Student: The target is an ankyrin repeat domain-containing protein from Acinetobacter.

Target sequence: MHDASAHGRPILLEYLVNKGADINERGGVLGGNALNEAVKNQHIDIINYLLDLNIEMIIEEPEYNPLFTAIYVGNLTIVKILIFRGIDYKISYTGDYMNNMDAEAFALERREKQIASYLNSLKHKD

Starting binder: SREEKEEKLKKELEKFVKKVLKGEATEEDALKIIELMVDVGPEYNALAQDLAIVAETGFLKELSLKVIKAIAKRLGVFEEIEEIIKNN

The two are predicted to dock like this:
Amino acid sequence: MHDASAHGRPILLEYLVNKGADINERGGVLGGNALNEAVKNQHIDIINYLLDLNIEMIIEEPEYNPLFTAIYVGNLTIVKILIFRGIDYKISYTGDYMNNMDAEAFALERREKQIASYLNSLKHKD
Amino acid sequence: SREEKEEKLKKELEKFVKKVLKGEATEEDALKIIELMVDVGPEYNALAQDLAIVAETGFLKELSLKVIKAIAKRLGVFEEIEEIIKNN
């Protein structure tokens, strides 16, 4: 009766952690980290596993920022998880395709009305 | 020896890239590569994590090959791996 409760465990990542791997080690070639990829693929169980291990929520670049990735894939549940876990949703980016763009502005550009409304509500709380 | 570990990694990487190209790679296949990488040394740890991520998020071919090529470069066998990719 209990085998159904073990869904979504990242067996390979668990192997590495059990061998003493630093989940926040940099130097790979994917550009982001495991959190960004798990968000891209909407694997909520893996997302929570990584966050429990204190994986870095990368905010230096928008393409590797898990909040922006969650907005891109249109998953409000993941947006809420990341914000509950303390990601800085007020950071903004300026680059070739972004002009002082924070998470709410990005959600509006992506036409994610529910996500944009949620992010707006956070900014107007006391 | 380190040289024996690297040779074993090279041989298994060659098999693995062929499976990836055919769409037949599994998490068990990736685990074998990861175990060999960890055994060779800590300079493979970041790439081992990349491979784990790729395998657990669907084995997308372009991402898998990017990680495989990086492993091959670190191992000094990039040309051999590129030849396999071109011929398959």

The structures and effects on binding discussed here are all model predictions, not measurements.

The first step changes the binder's E to L at position 56. What happens?

Tutor: E56 rests against target P10 and L12 and hydrogen bonds to the backbone of I11, L12 and L13. The substitution is expected to help. Leucine trades those contacts for target A34 and E37, while binder D50 gains a hydrogen bond to the backbone of target L30. A nonpolar side chain may seat this helix better. L56 enters the working design.

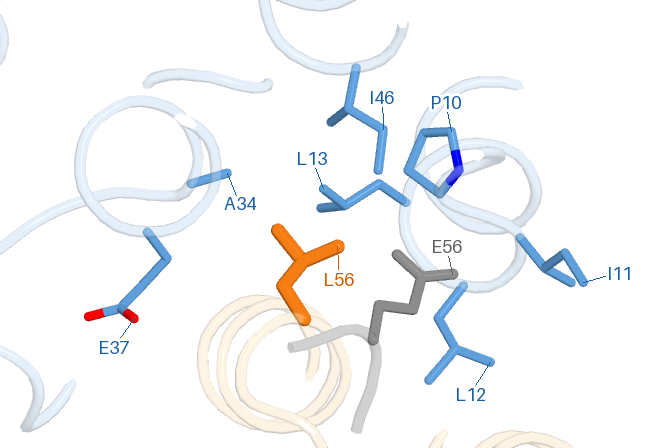
E to L at position 56, with the old side chain gray, the new one orange, and target residues including L12, A34 and E37 blue. Each close-up shows one of several predicted models, with close polar atoms joined by dashes; the text goes by what most predictions agree on, which may be fewer bonds.

Student: What about L to D at that same position?

Tutor: Giving up the leucine that touches target A34 and E37 is expected to hurt. Aspartate recovers the contacts glutamate had, backbone hydrogen bonds included. Both acids trail leucine, perhaps because those bonds do not repay the cost of taking a charge out of water. L56 stays.

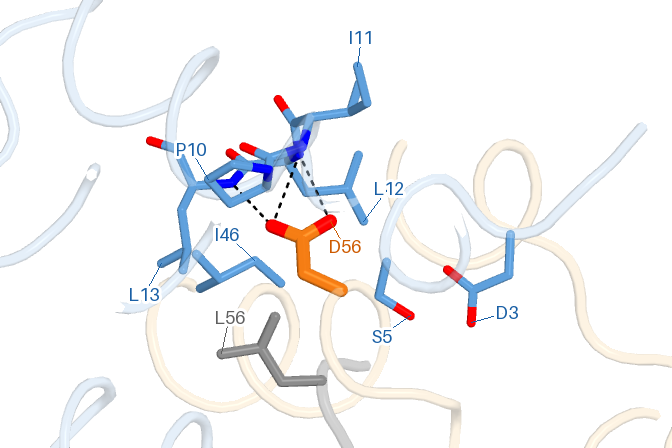
L to D at position 56, with target P10, I11, L12 and L13.

Student: How does L to V at position 31 fare?

Tutor: L31, on the binder's second helix, lies against target L12 and Y15. The variant is far inferior by the score. Valine keeps L12 but loses Y15, probably because it is too short to span both.

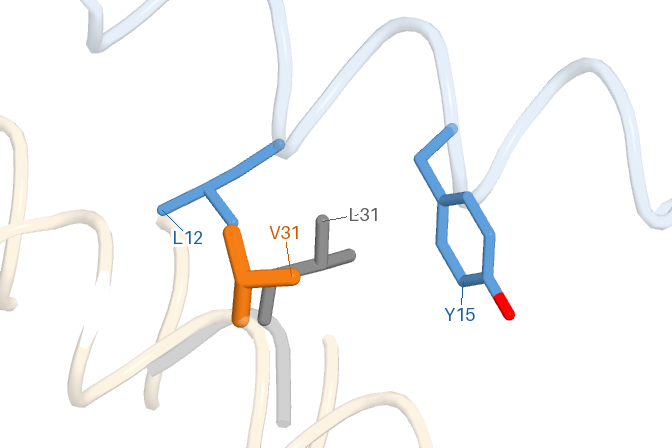
L to V at position 31, beside target L12 and Y15.

Student: And D to I at position 50?

Tutor: D50, on the third helix, meets a target loop, touching G28 and L30 and hydrogen bonding to the backbone of V29 and L30. Isoleucine is expected to reduce affinity sharply. The model cannot place this variant reliably, so its contacts are unknown, but isoleucine has no side-chain atoms that could make those bonds.

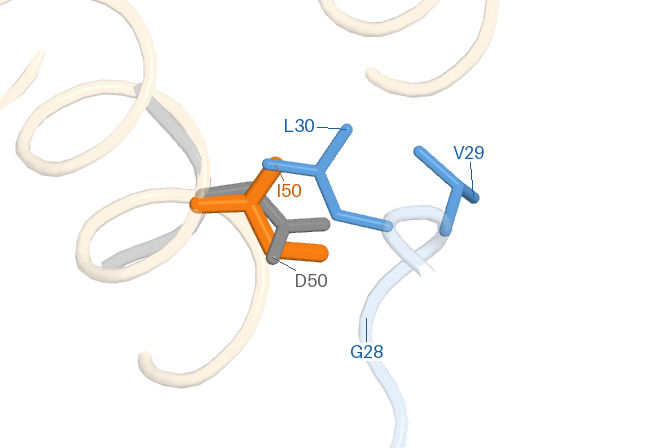
D to I at position 50, laid onto the earlier design's pose, with target G28, V29 and L30.

Student: What comes of E to Y at position 35?

Tutor: E35 leans on target Y15. This step underperforms badly in silico. The new ring only grazes Y15, binder D50 loses its bond to target L30, and binder T57 leaves target E37. A bulky aromatic group may fit poorly here and shift the wider interface.

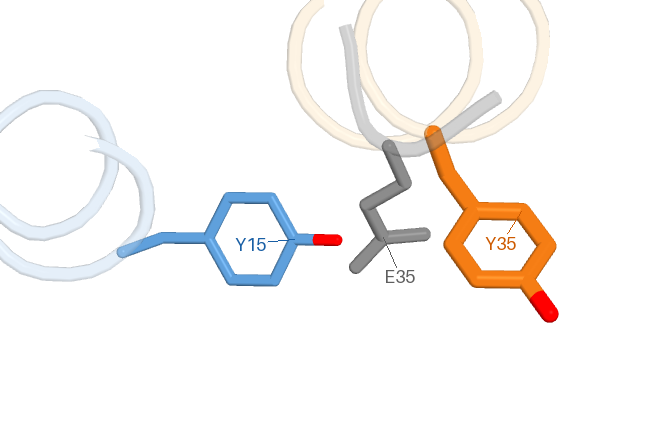
E to Y at position 35, next to target Y15.

Student: Back at position 50, what does D to V do?

Tutor: It removes the aspartate bonded to the backbone of target V29 and L30, and is expected to hurt greatly. Valine touches both residues without hydrogen bonding, and binder A46 and L47 lose their hold on the same loop. Nonpolar contact apparently cannot replace those bonds.

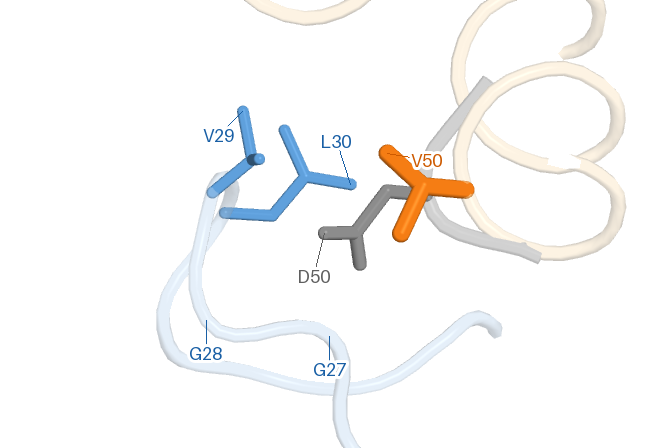
D to V at position 50, with the target loop from G27 to L30.

Student: Next is K to R at position 66.

Tutor: K66, on the fourth helix, touches target V29 and hydrogen bonds to its backbone. Arginine is about level by the score. It keeps the contact without the bond, which suggests that this bond is dispensable. The working design retains lysine.

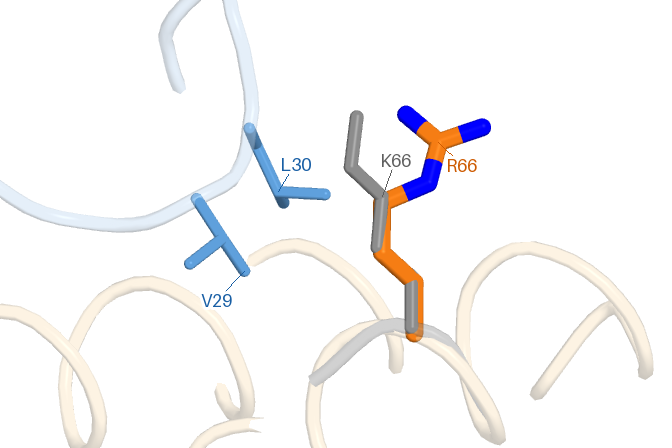
K to R at position 66, near target V29 and L30.

Student: What follows from L to G at position 47?

Tutor: L47 sits against target V29. The substitution is expected to reduce affinity greatly, and no trustworthy bound arrangement emerges. Glycine removes the nonpolar side chain and tends to loosen helices, so either effect could be responsible.

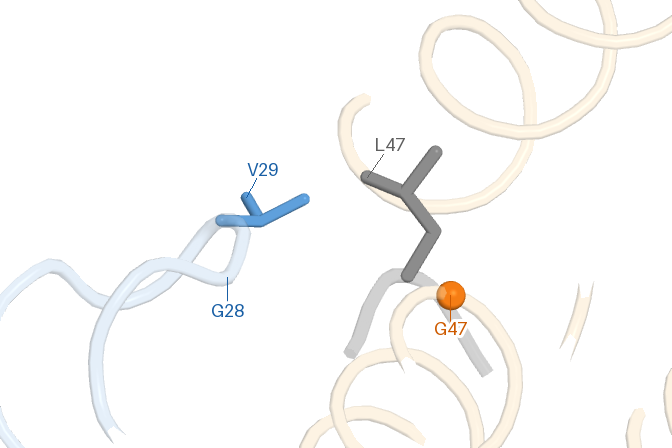
L to G at position 47, with target G28 and V29.

Student: And L to Y at position 63?

Tutor: In the working design, L63 only brushes target L30. The variant performs about the same in silico and is not kept. Tyrosine makes equally faint contact with target E37 and K40, so this position seems peripheral.

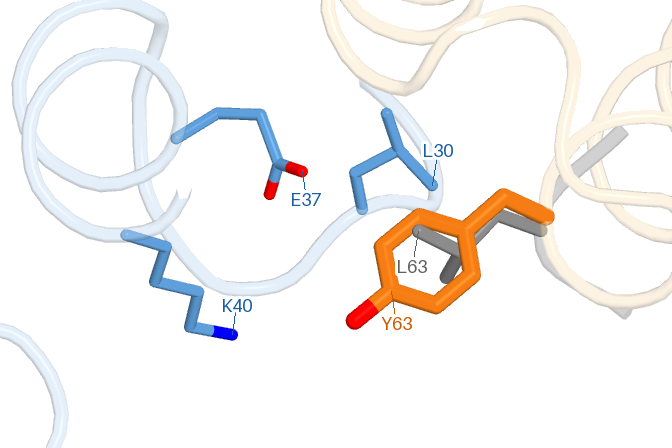
L to Y at position 63, with target L30, E37 and K40.

Student: What if the charge is reversed, with D to K at position 50?

Tutor: D50 grips the backbone of target V29 and L30, and lysine in its place is far inferior by the score. The model finds no dependable placement. Backbone NH groups need a hydrogen bond acceptor, which probably explains why lysine, valine and isoleucine all fall short of aspartate.

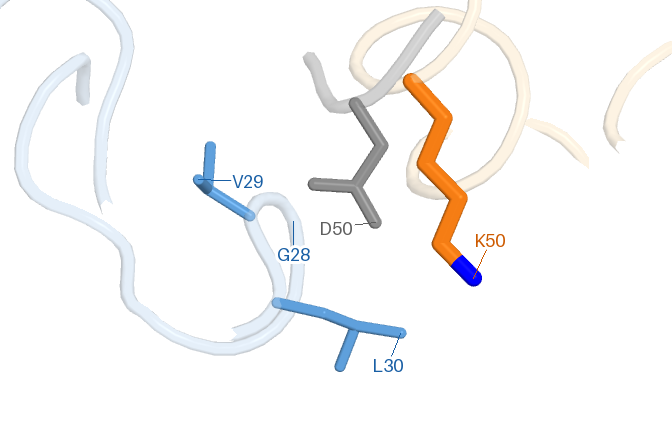
D to K at position 50, beside target G28, V29 and L30.

Student: How about Q to N at position 49?

Tutor: Q49 touches target L16 and hydrogen bonds to the backbone of target D22. This step is expected to hurt substantially. The shorter asparagine keeps the bond but loses L16, hinting that nonpolar contact matters more here than the amide does.

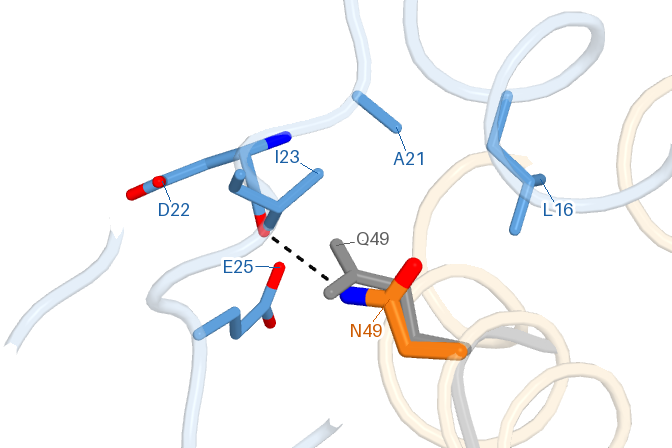
Q to N at position 49, with target L16, D22 and I23.

Student: What does K to L at position 66 give?

Tutor: Replacing the lysine that touches and bonds to target V29 is expected to reduce affinity steeply. Leucine keeps the contact and loses the bond, just as arginine does, so the contacts do not explain the gap. A positive charge or a long, flexible side chain may be what counts.

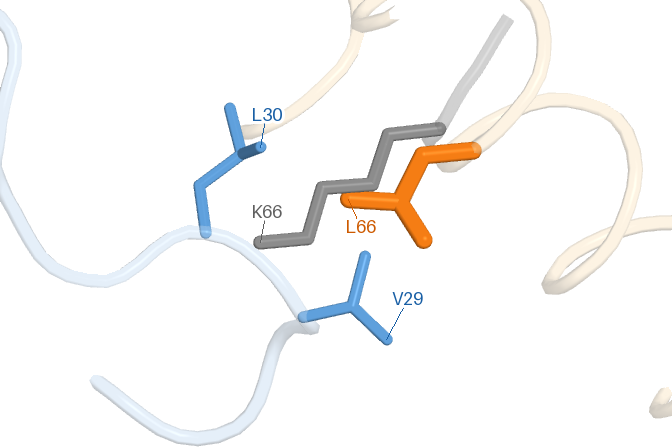
K to L at position 66, near target V29 and L30.

Student: And L to I at position 31?

Tutor: L31 bridges target L12 and Y15. Its isomer underperforms by a wide margin in silico. Like valine, isoleucine holds only L12, and binder Q49 also loses target L16. Both replacements branch next to the backbone, so reaching Y15 seems to depend on leucine's shape and not just its size.

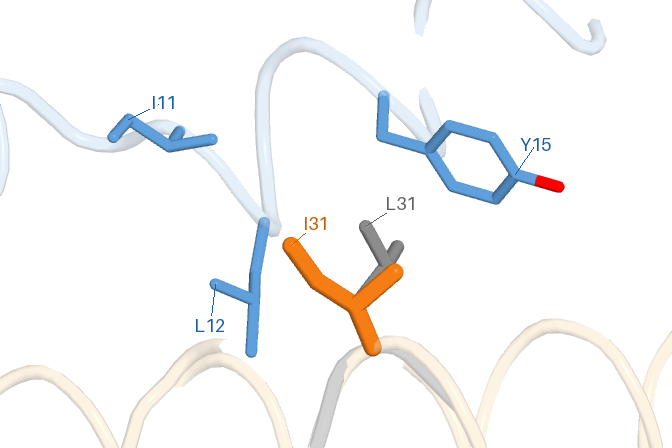
L to I at position 31, with target I11, L12 and Y15.

Student: What happens with I to H at position 53?

Tutor: I53 nestles among target L30, N33, A34 and E37. Histidine is markedly inferior by the score. It keeps N33 and A34 but loses L30 and E37. Binder D50 also loses its bond to target L30, although binder L56 gains contacts with target H43 and I46. A flat, polar ring probably fills this site less well.

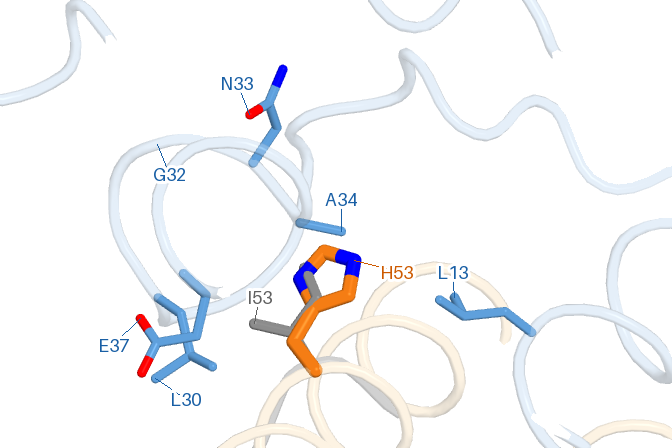
I to H at position 53, among target L30, N33, A34 and E37.

Student: How does T to S at position 57 turn out?

Tutor: T57 touches target E37. The substitution is expected to enhance affinity. Serine keeps that contact, while binder L56 now reaches target I46 and binder L63 settles against target L30. Dropping a methyl group may let the neighbors draw closer. S57 joins L56 in the working design.

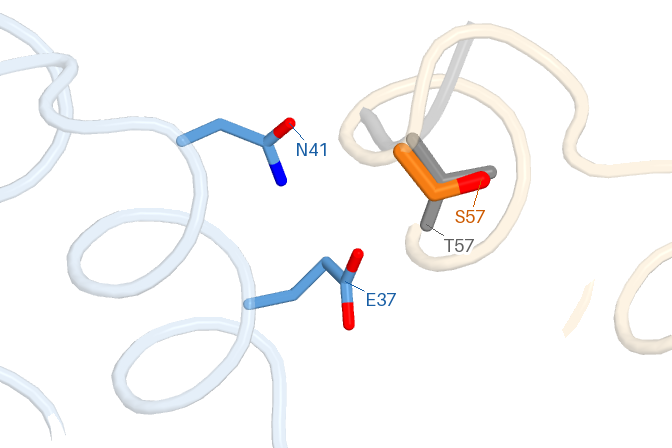
T to S at position 57, with target E37 and N41.

Student: What about E to I at position 35?

Tutor: E35 lies against target Y15, and the change is expected to make little difference. Isoleucine touches Y15 too. Taken with the tyrosine result, this suggests that fit against the ring matters more than charge. E35 stays.

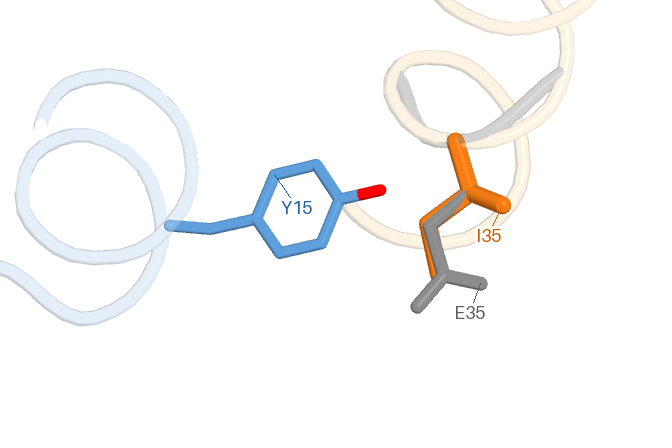
E to I at position 35, next to target Y15.

Student: And Q to I at position 49?

Tutor: Q49 has its contact with target L16 and its bond to the backbone of target D22. The variant outperforms the working design in silico. Isoleucine gives up both and meets target I23 instead. Binder V38 gains target K19, while binder L63 slips from target L30. As with asparagine, nonpolar contact appears to matter more than the hydrogen bond. I49 is kept.

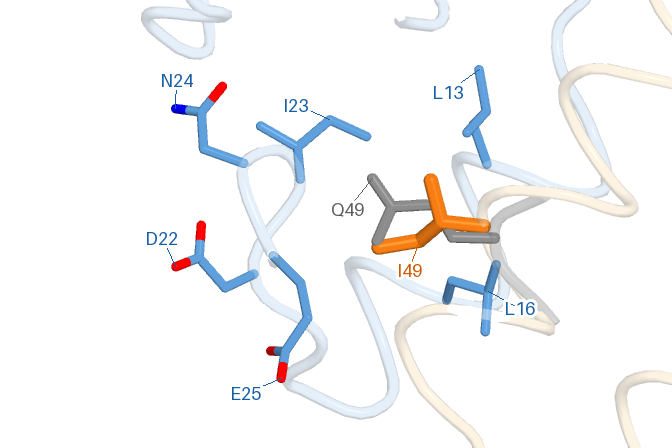
Q to I at position 49, with target L16, D22 and I23.

Student: Which design comes out best overall?

Tutor: The one combining E to L at position 56, T to S at position 57 and Q to I at position 49. It is far superior to the start by the score, and its interface is predicted with confidence.

Final binder: SREEKEEKLKKELEKFVKKVLKGEATEEDALKIIELMVDVGPEYNALAIDLAIVALSGFLKELSLKVIKAIAKRLGVFEEIEEIIKNN

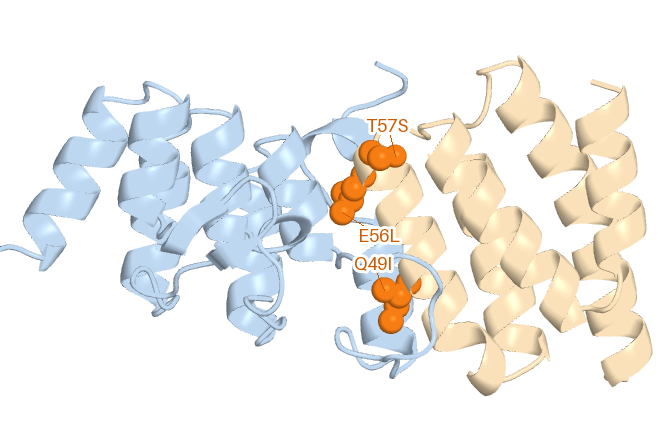
The whole final complex, with the target pale blue, the binder pale orange, and side chains that differ from the start as orange spheres.

Student: So what does this target want from a binder?

Tutor: The predictions favor a polar anchor surrounded by well-fitted nonpolar side chains, mostly on the binder's third helix. The anchor is D50, bonded to the backbone of target V29 and L30. Around it, binder L47 covers target V29, I49 meets target I23, and I53 and L56 share the surface at target A34 and E37, with a small serine beside them at 57. On the second helix, leucine at 31 spans target L12 and Y15. On the fourth, position 66 favors lysine or arginine.

There is some freedom at binder position 63, which takes leucine or tyrosine, and at 35, which takes glutamate or isoleucine. The predictions argue against replacing D50, and against valine or isoleucine at 31, tyrosine at 35, glycine at 47, asparagine at 49, histidine at 53, an acid at 56 and leucine at 66.